Shaping a minibinder against an asymmetrical bis(5'-nucleosyl)-tetraphosphatase

A methionine in a loop, ringed by binder side chains, marks this site on bis(5'-nucleosyl)-tetraphosphatase [asymmetrical] from Planctomycetia. Nearby, the 64-residue minibinder pairs its third strand with a target strand. All structures and binding effects here are computational predictions, with no experimental measurement behind them.

Target sequence: MGKDSEPIRAAGVLLFRQTPGREFLLMRHPDRWDLPKGHLEPGESEEQAALRELEEETGIPREAVRLDPRFRYESRYEVRPRRQPNRWVPKVLAIFLGELVEPHEVHVTEHDSYRWWPWPPQASIQKMAIDPLLKAVADYWQEPLRWGESDGEDLHEDRR

Starting binder: MKRRTLRYYNDKGELVVLIIIESWREGGKFYVRQTIEVVQPDKLTPENRAELAAVPPEILRGYQ

Each mutation is made in the baseline, the best binder so far.

Trial 1. Problem: Does Y31V damage the interface? Solution: No, binding likely holds. Both tyrosine and valine at this third-strand position only graze target R72, so the ring seems dispensable, although the pose shifts. The starting design remains the baseline.

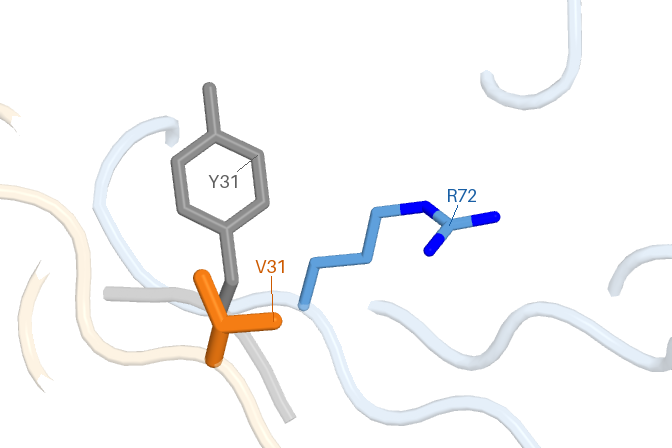
Y31V beside target R72, with the old side chain gray, the new one orange and target residues blue. These views use one predicted model apiece and draw its polar contacts as dashes; the discussion ignores those that don't recur across predictions.

Trial 2. Problem: Does the I59A variant bind more tightly than the baseline? Solution: No, about as tightly, by prediction. The loop isoleucine rests on target Y77, V79 and V89, while alanine touches Y77 and K91. Binder P56 also settles on Y77, perhaps offsetting the lost bulk.

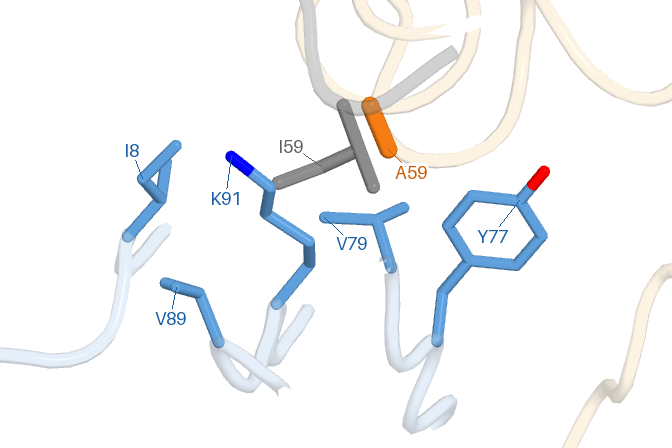
I59A with target I8, Y77, V79, V89 and K91.

Trial 3. Problem: Is it correct to say that E58Q outperforms the baseline? Solution: No, predicted performance is on par. The loop glutamate lies against target I8 and hydrogen-bonds to H39. Glutamine gives up both and merely brushes V79, suggesting that those contacts contribute little.

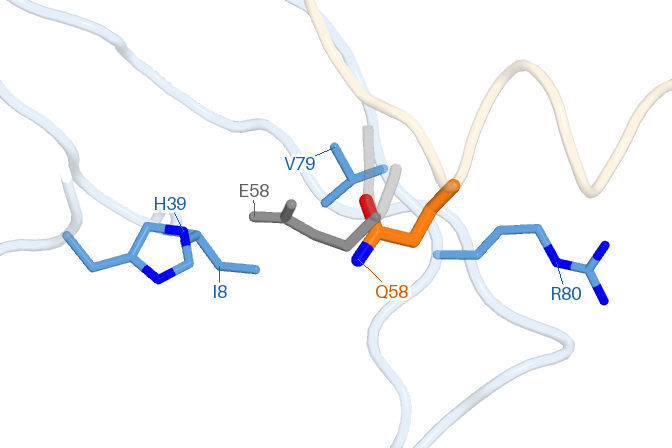
E58Q with target I8, H39, V79 and R80.

Trial 4. Problem: What does R25Q do to the strength of the complex? Solution: Nothing notable is predicted. This second-strand arginine skims target D139, Y140 and Q142, and glutamine makes no lasting contact. Without a salt bridge to D139, the charge probably has little to offer.

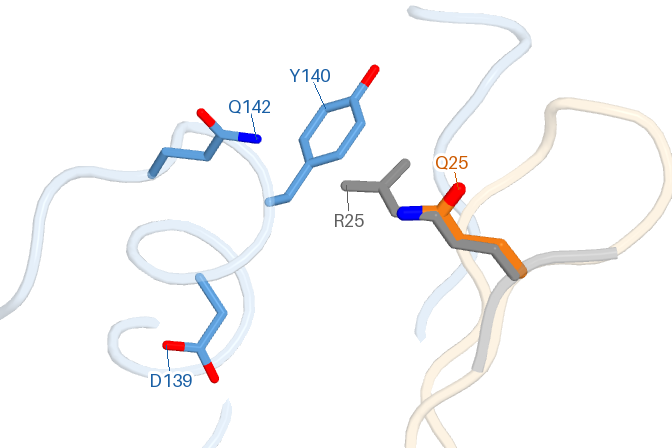
R25Q near target D139, Y140 and Q142.

Trial 5. Problem: Does R3K do anything to binding at all? Solution: Not really, it is neutral in the model. The first-strand arginine hardly reaches target H156, E157 and D158. Lysine keeps the charge and finds no steady partner, so little seems to be at stake.

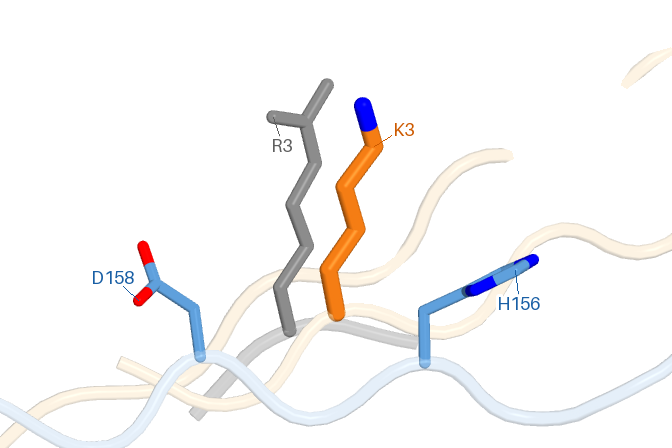
R3K near target H156 and D158.

Trial 6. Problem: Is the N48Q version a better binder than the baseline? Solution: Yes, it is predicted to be the better binder. Both amides at this helix position lean on target M128, so the local contact does not explain the gain. Elsewhere, binder V38 forms backbone hydrogen bonds with target E78 and R80, extending the strand pairing, while the helix loses some contact with target K127 and R32. The extra methylene may let the binder seat differently. N48Q joins the baseline.

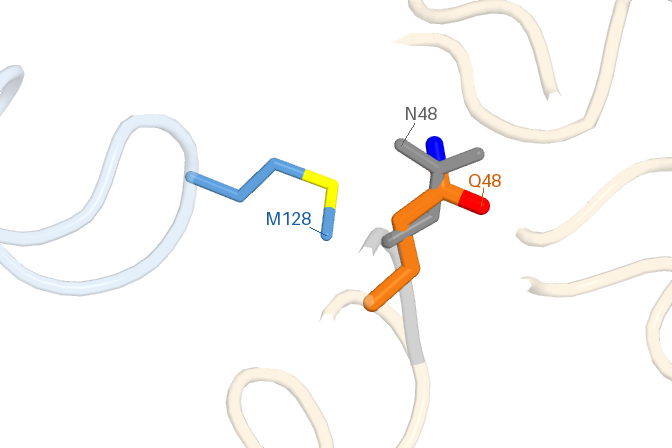
N48Q beside target M128.

Trial 7. Problem: Does L60V harm the interface? Solution: No, binding is expected to hold. Neither side chain at this loop position keeps steady contact with the target. Binder V38 loses its backbone bond to target R80, which hints that this bond alone does not account for the previous gain.

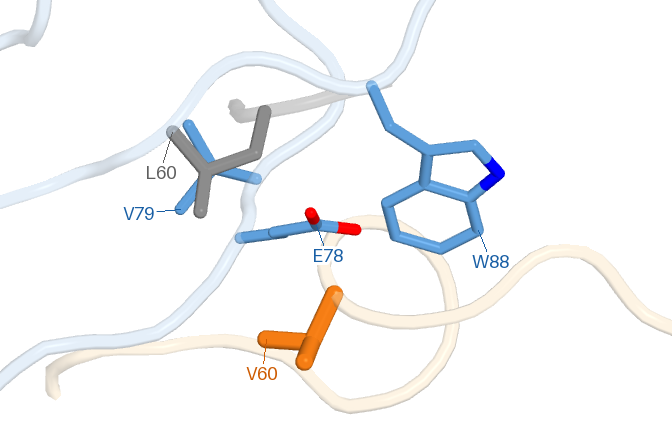
L60V near target E78, V79 and W88, with the old binder laid onto the new pose.

Trial 8. Problem: Does P57V give a tighter complex than the baseline? Solution: No, the modelled complex is about as tight. Neither proline nor valine holds on to the target here. Neighboring binder residues P56 and I59 pick up target P90, while binder V38 loses its grip on Y77 and E78, possibly an even trade.

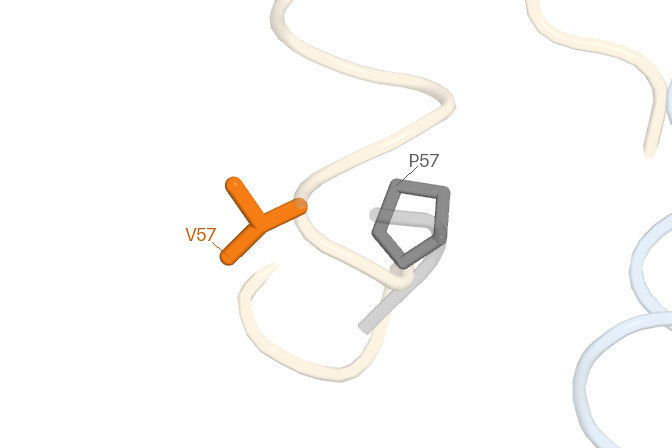
P57V, with the old binder laid onto the new pose and no target residue close enough to draw.

Trial 9. Problem: Is it fair to say that F30H beats the baseline? Solution: No, the two are computed to be on par. Histidine keeps this third-strand position's backbone bonds to target R70 and R72 and its packing against F71 and Y140. A smaller, more polar ring apparently serves as well.

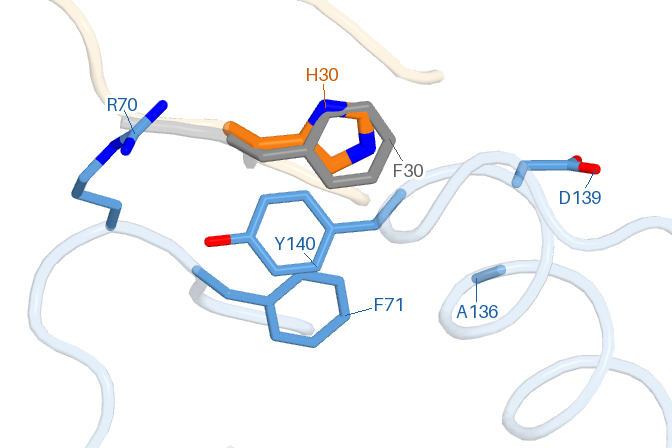
F30H with target R70, F71, A136, D139 and Y140.

Trial 10. Problem: How does P56D affect the strength of the complex? Solution: It strengthens it, according to the prediction. The loop proline simply rests against target K91. Aspartate forms a salt bridge with that lysine, hydrogen-bonds to Y77 and packs against Y77 and V79. A short acidic side chain plausibly suits this spot because it can satisfy an amine and a tyrosine hydroxyl together. The pose also shifts, and binder Y8 and I36 lose hydrogen bonds to the backbone of target K127 and E78, so the effect may not be purely local. P56D is carried forward alongside N48Q.

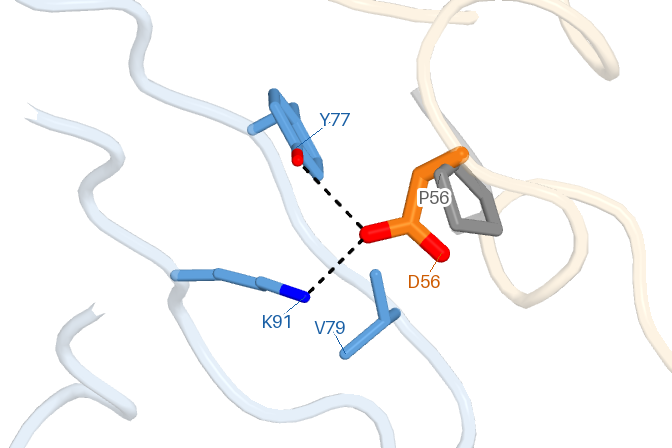
P56D with target Y77, V79 and K91, with the old binder laid onto the new pose.

Trial 11. Problem: Does K29Q change binding at all? Solution: Not really, the predicted effect is neutral. Both residues at this third-strand position lie against target R70, and glutamine adds a hydrogen bond to the backbone of P69. Removing a positive charge beside an arginine looks attractive, yet the baseline stands.

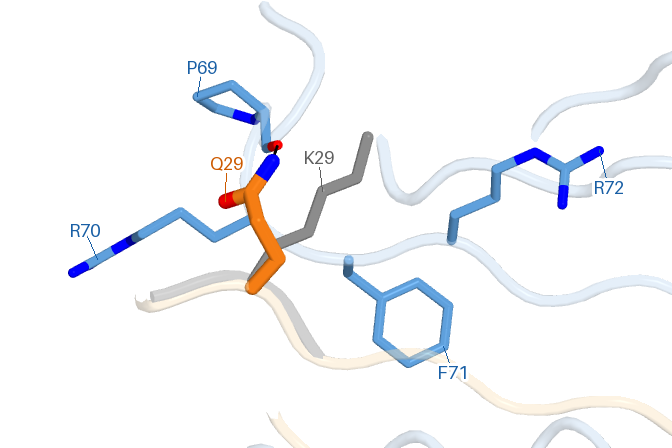
K29Q with target P69, R70, F71 and R72.

Trial 12. Problem: Does A54S make a better binder than the baseline? Solution: No, they are predicted to be level. Both small side chains at this helix position touch target R32. The added hydroxyl finds no hydrogen bond on the target, which may be why it brings nothing.

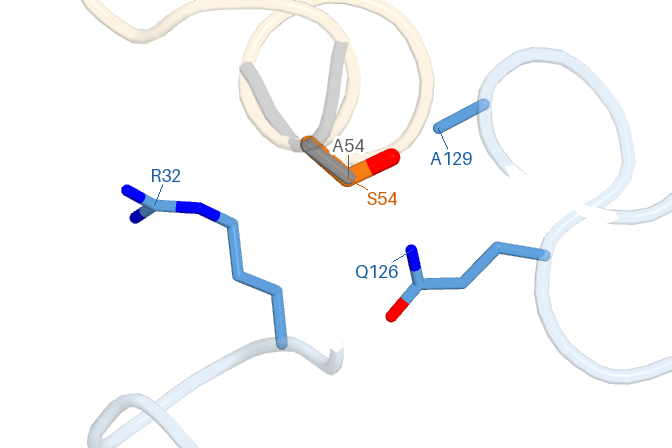
A54S with target R32, Q126 and A129.

Trial 13. Problem: Does Q34W damage the interface? Solution: No, binding likely holds. This third-strand glutamine hydrogen-bonds to target Y73, S75 and the backbone of M128. Tryptophan drops the first two bonds, keeps the third and adds packing against Y77 and P132. Extra nonpolar contact may compensate for the lost bonds.

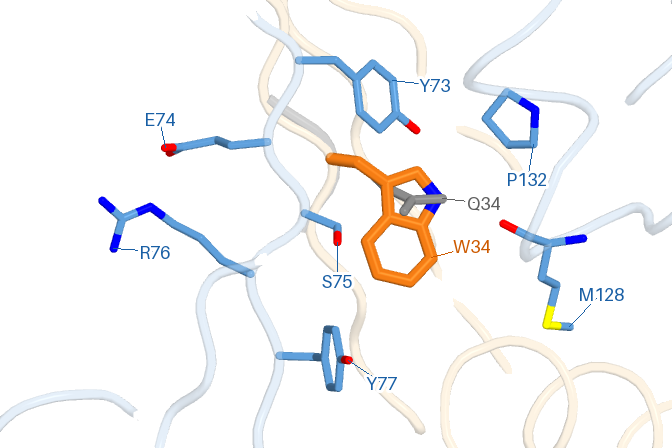
Q34W with target Y73, E74, S75, R76, Y77, M128 and P132.

Trial 14. Problem: Does the V32L variant bind more tightly than the baseline? Solution: No, its computed binding is about the same. Leucine preserves this third-strand position's backbone bonds to target R72 and E74 and its packing on Y73 and A136. The patch seems to accept an extra carbon without rewarding it.

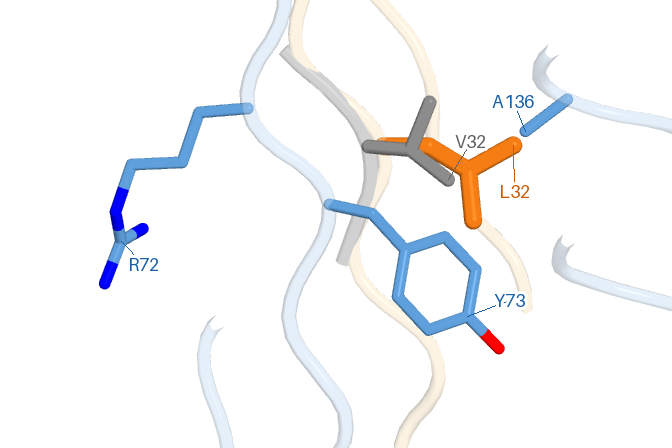
V32L with target R72, Y73 and A136.

Trial 15. Problem: Is it correct that Q34L outperforms the baseline? Solution: No, it is modelled as comparable. Leucine loses glutamine's hydrogen bonds to target Y73, S75 and M128, but packs on Y73, S75 and P132. As with tryptophan, the backbone pairing with E74 and R76 survives and may matter more than the side chain.

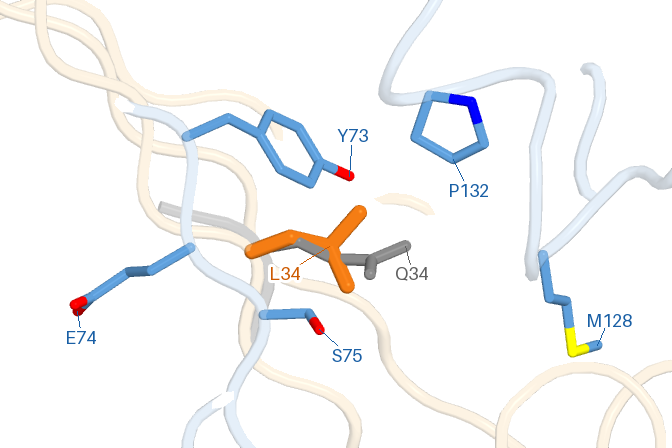
Q34L with target Y73, E74, S75, M128 and P132.

Trial 16. Problem: What does R61Q do to the complex? Solution: Nothing notable happens to its predicted strength. Both loop residues hydrogen-bond to the backbone of target R80 and lie against R82, while glutamine swaps contact with P85 for packing on R80. The positive charge appears unnecessary.

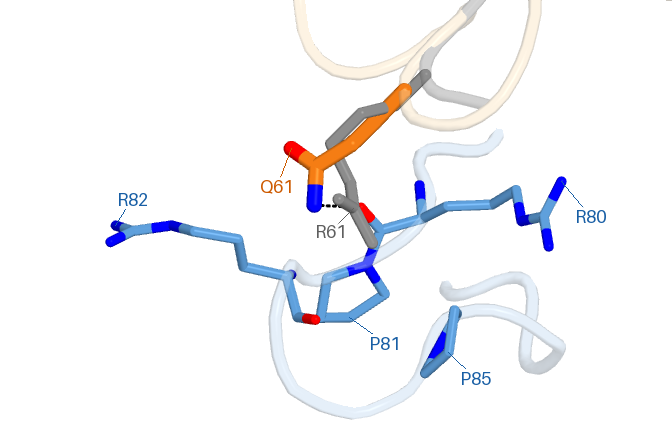
R61Q with target R80, P81, R82 and P85.

Trial 17. Problem: Does F30Q have any effect on binding? Solution: Not really, it is computed to be neutral. Like phenylalanine and histidine, glutamine pairs through its backbone with target R70 and R72 and touches F71 and Y140. This position seems not to need a ring at all.

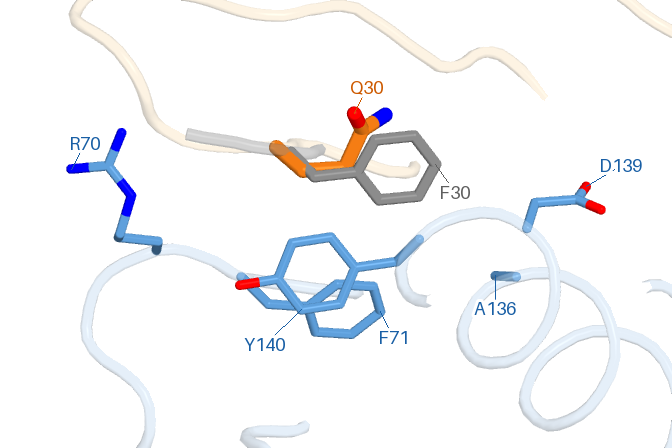
F30Q with target R70, F71, A136, D139 and Y140.

The best design carries N48Q and P56D. It is predicted to bind far better than the starting design, and its interface is modelled with confidence.

Final binder: MKRRTLRYYNDKGELVVLIIIESWREGGKFYVRQTIEVVQPDKLTPEQRAELAAVDPEILRGYQ

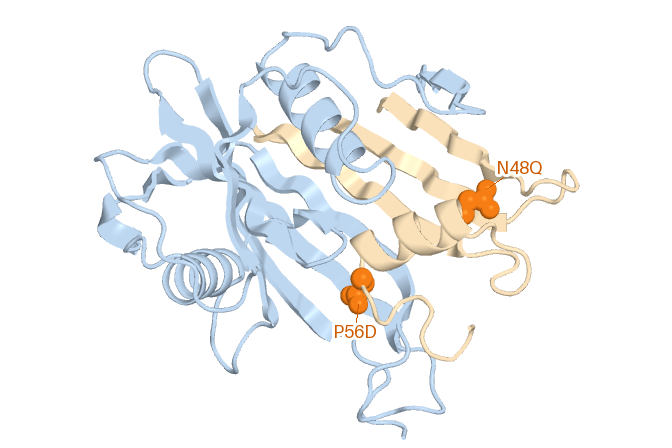
The final complex, with the target pale blue, the binder pale orange and the side chains that differ from the start as orange spheres.

What does this target want? The predictions favor a binder that pairs positions 30, 32, 34 and 36 with the target strand from R70 to R76. Side chains there have latitude: phenylalanine, histidine or glutamine at 30, valine or leucine at 32, and glutamine, tryptophan or leucine at 34. Binder Y8, V17, I19, E51, L52 and V55 form a largely nonpolar cradle for target M128, and the first strand pairs with target D154 and H156, though none of the cradle residues is varied here.

The clearest predicted preferences are aspartate over proline at binder position 56, facing target K91 and Y77, and glutamine over asparagine at 48, for reasons the contacts leave uncertain. No mutation tried is predicted to weaken binding appreciably, so the main thing to avoid is unproductive change: small adjustments at the fringe, added bulk where the strand already packs, or reliance on one extra hydrogen bond.